# Mutational analysis of a minibinder against an F-box protein

The target was an F-box domain-containing protein from Asteroideae.

Target sequence: METQRHRRLDRINTLPENIIEHILTLMPIQDALRTSVLSKKWRYSWRSMPKLVFTDDMVKVTSSRHGWKELKKYKLVNAIFHVLLFHNGPTILEFDCSVGELQMVSECDQIIGYISRGNTVKELKFVSCDLYYKLPITFFSWQGLEDIHLTKCKFQPPLTFNGFSRLRSIVLDDVEVSAKILQAIFSNSPLLEEVFLDEDFGYLKVLYEVLVC

Starting minibinder sequence: DDRRRFWIEFRDAVLRILLDFYQRLKKAAKAGDWDAADKLFKELVKEIERLRDEFSPLFPPPPAGPRIRVEVRIKAGDRTIEKDEVFPLPPPPP

Co-folded model of the target and the binder:
């Protein structure tokens, strides 16, 4: 046991818990896990981080290697599920991956299905950068969402869709959605305060300042 | 309760008007009919004012009360329409 190394990490562990959480939020997920191994106090702090961000650069694979896309997909999906399995449940989740290039449609369906059942996420940002990702049926049964930001998705709910009862803000950036579906969201989202429809040729943004009285 | 339902019904009606307006504005801009685009904004303001009067005919909106802010941008060719409008909410019935 290295006494010098433990004294340095012990001084980090005397920081207020909110500062420790901020430091871990700035670290890559892999570095946060390594920190938890080095100190008992830090070992579990990443599991309670309120925000998780998943991006392609969580995993490095040499792009010139034969089969690199398949290898990167499996490493990335495994890393995401490893984090989700051991995490206590984030309130804010961002997902920004190359769903088309890595051929991750089925894996994204599984990820969304898993996190929607966890019932902790209130703010979701889902960015598909290279294809119009069709949101799975499990997404539309996710009643705890308060803020939704979607980029380059297909928003095509089943006929049983009853809206998002706790939704306060919806941002649709280059999203395929019909006016009929938008009206259904509005009618079934009584807490809705912000609507932002962003398209290449322009946008419509509506902000309700009812709560500013 | 009834006050929250009152504002939700107004909000829903405004959103329906805005969606129709946005689709019609895009069509006018794509056709290069900028006079029609200006007419659409006048119709929008008139329709929301009529809706507000329908919801609260006896009471004017308070000067510092809640509002709906609408921002619209449409770019077609070398021209851009940008509007930033604020609509006061009707006061709920007593």
């Amino acid at each position: 046991m290295e006494t010098q190394r433990h004294r340095r990490l012990d001084r980090i562990n005397t920081l207020p818990e909110n500062i420790i959480e901020h430091i871990l939020t700035l670290m890559p997920i892999q570095d946060a896990l390594r920190t938890s191994v080095l100190s008992k106090k830090w070992r579990y702090s990443w599991r309670s981080m309120p925000k998780l961000v998943f991006t392609d650069d969580m995993v490095k694979v040499t792009s010139s290697r034969h089969g690199w896309k398949e290898l990167k997909k499996y490493k990335l999906v495994n890393a995401i599920f490893h984090v989700l399995l051991f995490h206590n449940g984030p309130t804010i989740l961002e997902f920004d991956c190359s769903v088309g290039e890595l051929q991750m449609v089925s894996e994204c369906d599984q990820i969304i299905g898993y996190i929607s059942r966890g019932n902790t996420v209130k703010e979701l940002k889902f960015v598909s950068c290279d294809l119009y990702y069709k949101l799975p049926i499990t997404f539309f049964s996710w009643q705890g969402l308060e803020d939704i930001h979607l980029t380059k998705c297909k928003f095509q709910p089943p006929l049983t869709f009853n809206g998002f009862s706790r939704l306060r803000s919806i941002v649709l950036d280059d999203v395929e959605v019909s006016a009929k579906i938008l009206q259904a969201i509005f009618s079934n989202s009584p807490l809705l305060e912000e609507v932002f429809l962003d398209e290449d040729f322009g946008y419509l943004k509506v902000l309700y300042e009812v709560l500013v009285c | 309760d009834d006050r929250r339902r009152f504002w939700i019904e107004f909000r829903d009606a405004v959103l329906r008007i805005l969606l129709d307006f946005y689709q019609r504005l895009k069509k006018a801009a794509k056709a290069g009919d900028w006079d029609a685009a200006d007419k659409l904004f006048k119709e929008l303001v008139k329709e929301i004012e009529r809706l507000r009067d329908e919801f609260s005919p006896l009471f004017p909106p308070p000067p510092a009360g809640p509002r709906i802010r609408v921002e619209v941008r449409i770019k077609a060719g070398d021209r851009t329409i940008e509007k930033d409008e604020v609509f006061p909410l009707p006061p709920p019935p007593p």

All structures and binding effects described here were predicted by computation, and none was measured in the laboratory.

## The strand pairing at target F201 and Y203

The first step introduced K75->E/I81->L into the binder, and the result ranked higher than the starting design. Position 75, in the binder's first strand, kept its backbone hydrogen bond with target F201, while position 81, in the second strand, had no lasting contact before or after. Elsewhere, binder W7 gained a hydrogen bond with target Y208. The contacts did not show which mutation mattered, and both were carried forward in the running best.

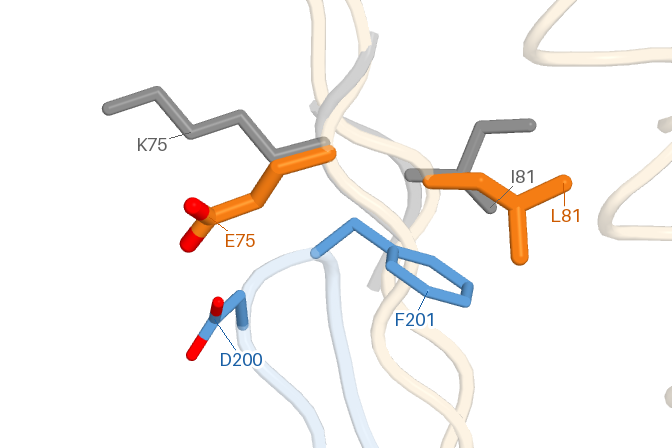
K75->E/I81->L with target D200 and F201, showing old side chains in gray, new ones in orange and target residues in blue. The close-ups each come from a single predicted structure, whose polar contacts are dashed; the text counts only contacts that most of the models share.

With R73->V/R79->Q, the design was expected to be a much weaker binder. V73, in the first strand, lay against target Y203 and paired with its backbone as the arginine had, and position 79, in the second strand, remained out of steady contact. The losses appeared elsewhere: binder W7 left target Y208 and V210, and binder E71 no longer rested on target K205, although binder R16 reached target Q183. The running best was retained.

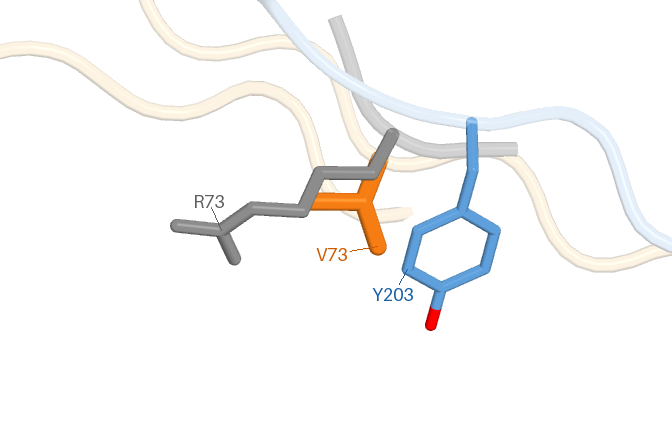
R73->V beside target Y203.

## The first helix and the neighbouring strand

R11->Q/L15->I, both in the binder's first helix, gave a far poorer predicted binder. R11 had donated hydrogen bonds to the backbone of target F186, S189, P190 and L192 while lying against P190 and Y208. Glutamine merely leaned on target F186, whereas I15 preserved the leucine's contacts with target F186 and V206. Arginine suits the exposed carbonyls where a helix ends in a loop, so its removal was the likelier cause.

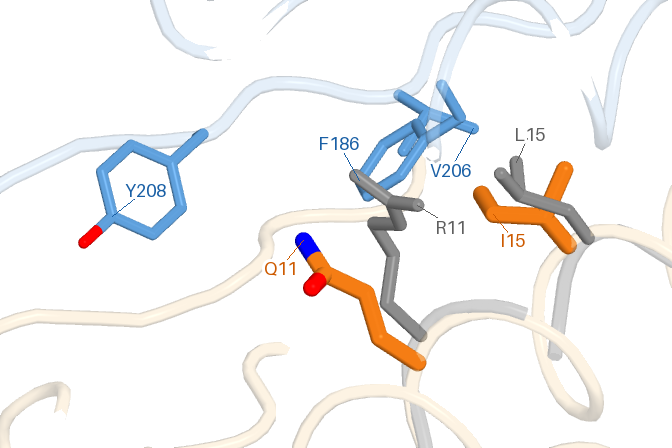
R11->Q/L15->I with target F186, V206 and Y208, the old binder superimposed on the new pose.

The next step, R11->Q/R69->E, ranked far lower than the running best. Of the arginine's network, Q11 retained only the hydrogen bond to the backbone of target L192. In the first strand, E69 still paired with target L207 but placed a negative charge near target E209. Lost hydrogen bonds and repulsion could both have contributed, and new bonds from binder D12 to target S187 evidently did not compensate.

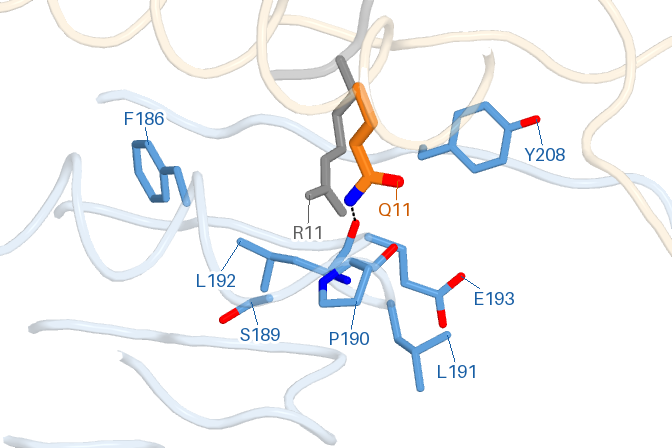
R11->Q with target F186, S189 through E193, and Y208.

Y22->F/R73->V made the design more likely to bind, by the model. In the first helix, Y22 had touched target Y203 and L204 and hydrogen-bonded to the Y203 backbone. Phenylalanine gave up that bond but settled against a wider patch of the target, comprising E199, G202, Y203 and L204. V73 kept the arginine's contacts, and binder A76 gained contact with target F201. Since R73->V had earlier been part of an unfavorable pair, the seating of the ring was a plausible source of the gain, although it was not tested alone. Both mutations entered the running best.

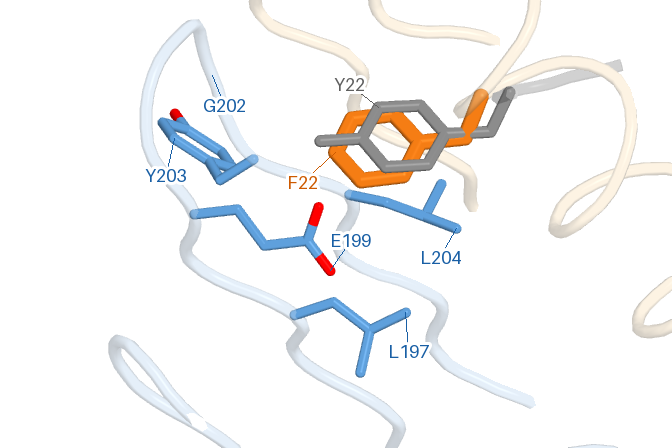
Y22->F among target L197, E199, G202, Y203 and L204.

The variant I8->L/R69->S was expected to be a much weaker binder than this new running best. Leucine at position 8, in the first helix, met target P190 just as isoleucine had. Serine preserved the backbone bond to target L207 but lost the contact of R69 with target E209, and binder K26 and A76 parted from target F201. Removing a positive side chain beside a glutamate may have been costly, though the change of shape at position 8 could not be excluded.

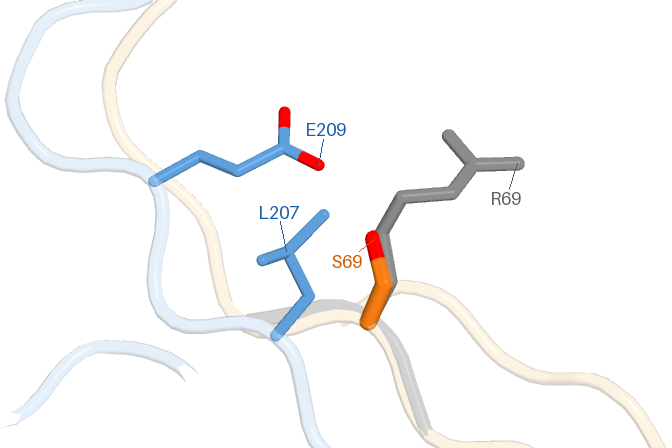
R69->S opposite target L207 and E209.

## The surfaces around target V206 and Q183

I68->L/V70->A, both in the first strand, ranked far lower. L68 kept the isoleucine's contact with target Y208 and added V206. Binder V70 had only grazed target L204, K205 and V206, and alanine no longer reached L204. Such small changes did not readily explain the outcome, but β-branched residues favor strands, and replacing both may have loosened the binder's pairing edge.

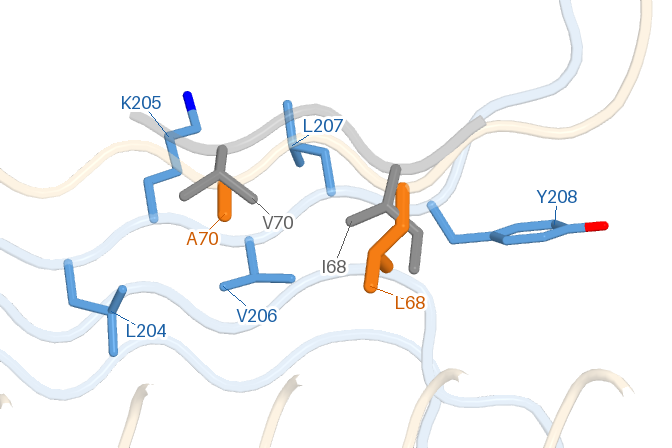
I68->L/V70->A along target L204 through Y208.

Combining R16->A/V70->A produced a far poorer predicted binder. In the first helix, R16 had rested on target Q183, which alanine scarcely reached, and A70 again lost the valine's light touch on target L204. Nothing changed elsewhere at the interface, and this step alone could not distinguish between the two truncations.

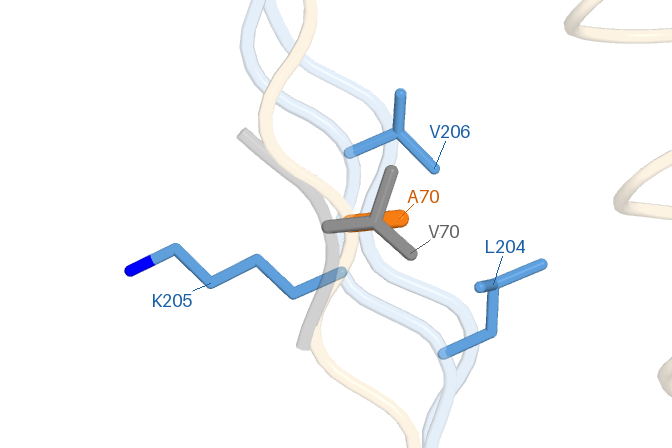
V70->A facing target L204, K205 and V206.

R16->A/D35->A ranked about level with the running best and was not adopted. Contact with target Q183 faded as before, while position 35, in the second helix, had no stable contact as either residue. R16 therefore appeared dispensable, which implicated V70->A in the preceding step. By inference, a valine with little direct contact could still matter by supporting the strand or the binder's core.

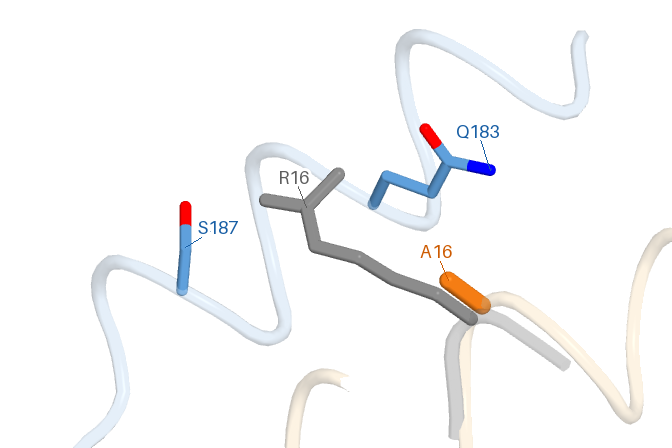
R16->A near target Q183 and S187.

## The flanking loop and the middle of the strand

After R52->A/G65->Q, the design was much less likely to bind, by the model. Position 52, in the second helix, had no steady contact in either form. In the loop before the first strand, Q65 brushed target E209, V210 and L211, which glycine had not engaged, while binder K26 and A76 lost target F201. The contacts offered no clear explanation, though the loop may have needed glycine's flexibility, or the fold its arginine.

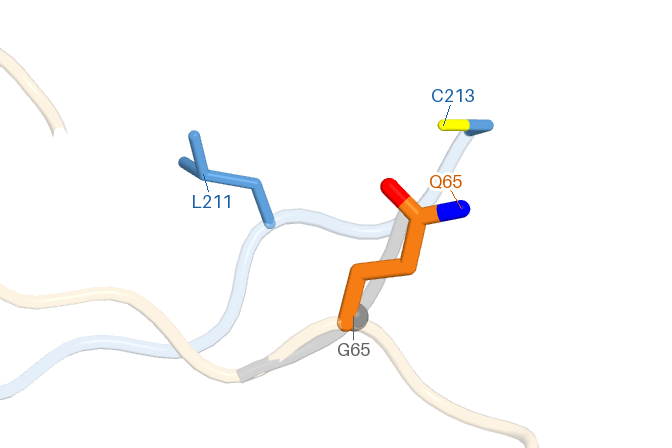
G65->Q near target L211 and C213.

The pair I8->L/E71->T ranked far lower. L8 again maintained contact with target P190. In the first strand, E71 had both lain against target Y203 and hydrogen-bonded to it, whereas the shorter threonine kept only the backbone pairing with target K205. Binder P66 also lost target V210. Glutamate's reach to the tyrosine was plausibly valuable, but its effect could not be separated from that of I8->L.

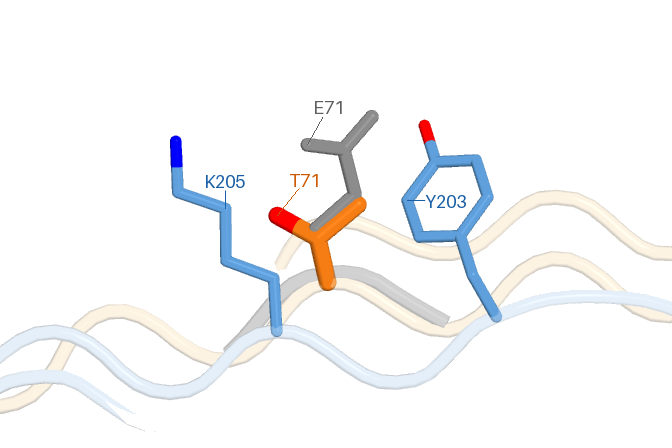
E71->T beside target Y203 and K205.

## The hydrophobic face of the first helix

R16->K/F22->L was expected to yield a much weaker binder. K16 made only marginal contact with target Q183. L22 retained target L204 but lost E199, G202 and Y203, and binder K26 and A76 withdrew from target F201. Because position 16 had seemed to tolerate alanine, the loss of the broad aromatic ring was the more probable cause.

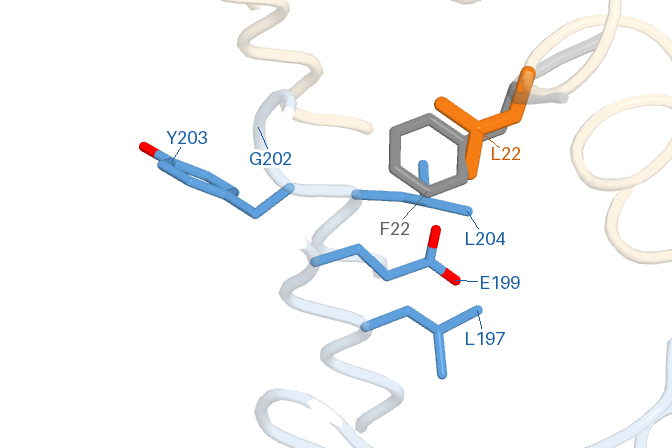
F22->L with target L197, E199 and G202 through L204.

The mutations L19->F/G65->Y gave a far poorer predicted binder. L19 had nestled against L182 and F186 on the target helix, whereas phenylalanine left F186 and met target A179, L182 and L197. Y65 only skimmed target L211. Binder I8, P66 and A76 all lost contacts, suggesting that added bulk at one or both sites disturbed the fit across the interface.

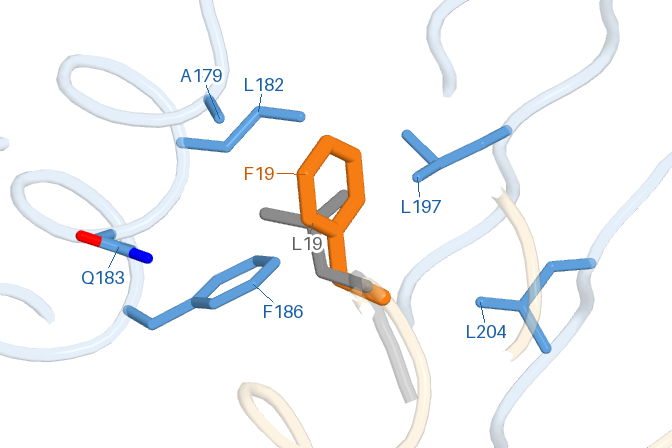
L19->F among target A179, L182, Q183, F186, L197 and L204.

With R4->Y/F22->M, the design ranked lower. Near the start of the first helix, Y4 exchanged the arginine's faint contact with target L191 for a hydrogen bond to the backbone of target P190. Methionine, like leucine before it, kept only target L204 from the patch covered by F22. Binder R11 and L18 also ceased to rest on target P190 and V206, respectively. The result was consistent with a preference for a ring at position 22.

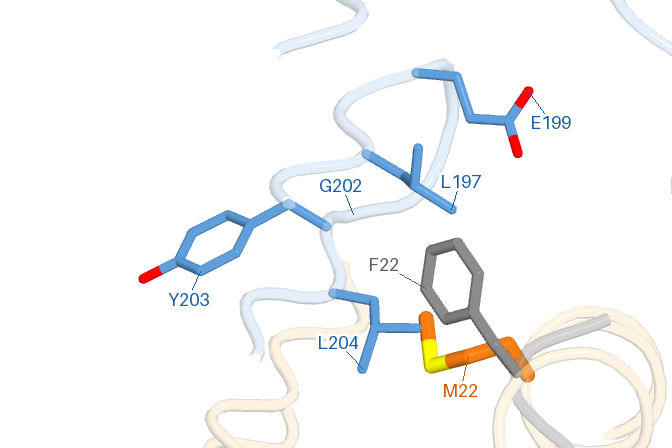
F22->M with target L197, E199, G202, Y203 and L204.

## Along the paired strand

P66->V/E75->K left the design much less likely to bind, by the model. Valine in the loop touched target V210 as proline had, and the restored K75 kept the backbone bond to target F201. Contacts were even added elsewhere, including a backbone bond between binder G65 and target L211, so they did not account for the decline. Lost loop rigidity or the charge reversal might have been responsible.

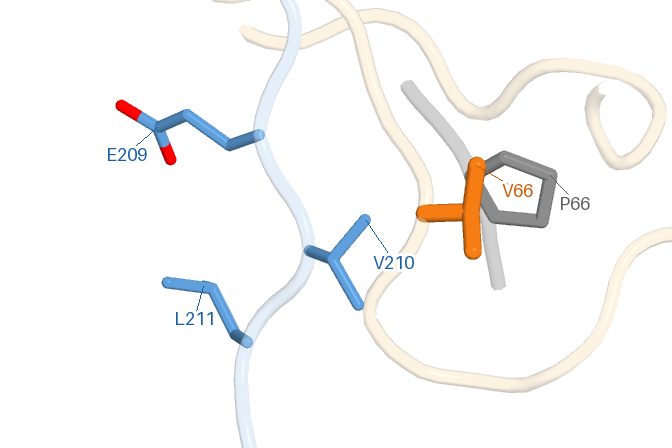
P66->V next to target E209, V210 and L211.

The step R4->Y/V70->M ranked far lower. This time Y4 formed no lasting contact. M70 pressed on target L204, which valine had only grazed, while binder F22 shifted from target G202 toward L197 and binder A76 lost target F201. Together with the alanine variants, this suggested that position 70 suited valine's size and branching better than a shorter or longer side chain.

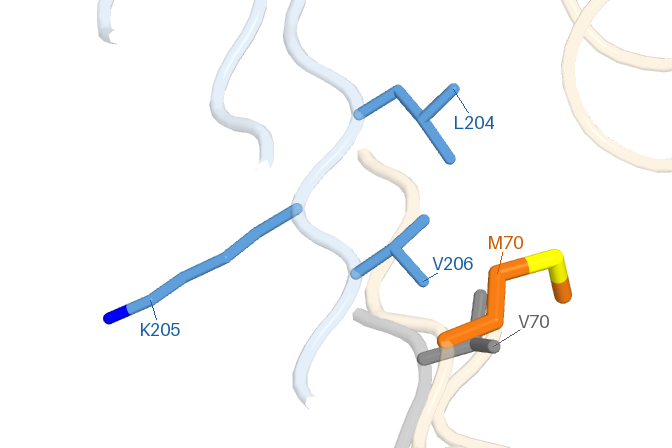
V70->M facing target L204, K205 and V206.

I8->L/V73->N was expected to be a much weaker binder. L8 still touched target P190, and N73 kept both the backbone bond and the side-chain contact with target Y203. Only the contact of binder A76 with target F201 disappeared, leaving the size of the effect unexplained. Asparagine is a poor strand former, but I8->L, present in three unfavorable pairs, was also a candidate.

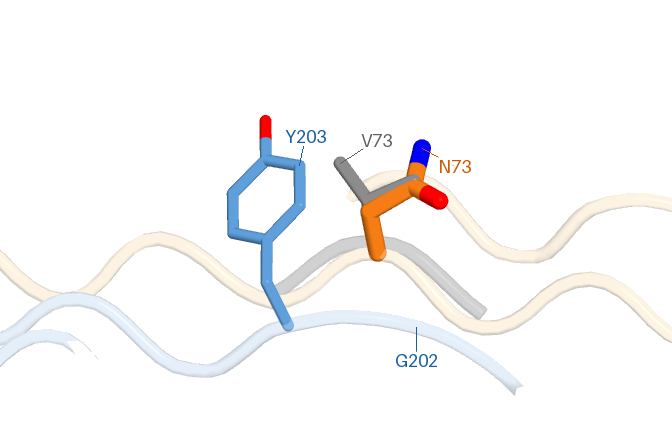
V73->N beside target G202 and Y203.

Introducing R69->D/E75->K resulted in a far poorer predicted binder. Both positions kept their backbone bonds, to target L207 and F201 respectively, but aspartate replaced the arginine's contact with target E209 by a close approach of like charges. Glutamate, serine and aspartate at position 69 had all accompanied large declines, which suggested a preference for arginine, although the return to K75 may also have contributed.

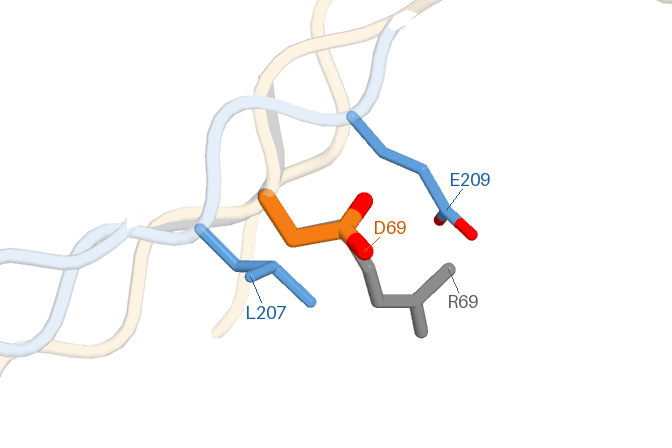
R69->D opposite target L207 and E209.

## The interface as a whole

The best design overall carried Y22->F/R73->V/K75->E/I81->L. It ranked far higher than the starting design, and its interface was predicted with confidence.

Final minibinder sequence: DDRRRFWIEFRDAVLRILLDFFQRLKKAAKAGDWDAADKLFKELVKEIERLRDEFSPLFPPPPAGPRIRVEVVIEAGDRTLEKDEVFPLPPPPP

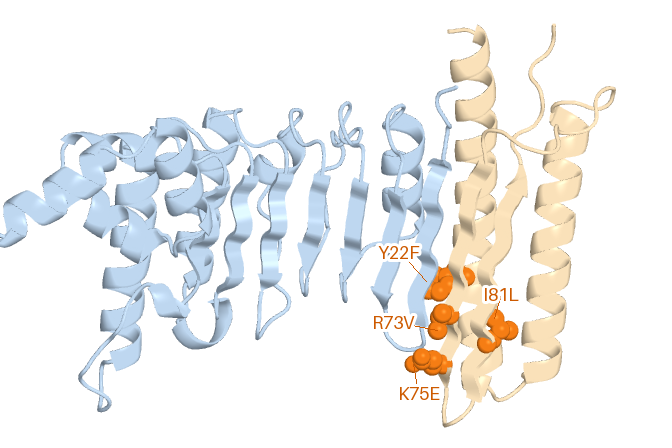
The final complex, with the target in pale blue, the binder in pale orange and the side chains that differ from the start as orange spheres.

The predictions favored a binder that paired a strand with the target's F201 to E209 segment, through the backbone at binder positions 67, 69, 71, 73 and 75, and laid a helix alongside. Since mutations came in pairs, the preferences at single positions remained inferences. On the helix, they pointed to arginine at 11 for the backbone of the target loop around P190, leucines at 15 and 19 for target L182, F186 and V206, and phenylalanine at 22 for the patch around target L204. Isoleucine was the safer choice at 8, while position 16 appeared tolerant.

On the strand, the favored design placed arginines at 67 and 69 beside target E209, glutamate at 71 within reach of target Y203, β-branched residues at 68, 70 and 73, and glutamate at 75, with G65 and P66 preserved in the preceding loop. The predictions argued against shortening R11, placing an acidic residue at 69, enlarging L19, removing the ring at 22 or changing the size of V70, even where a mutation added new contacts.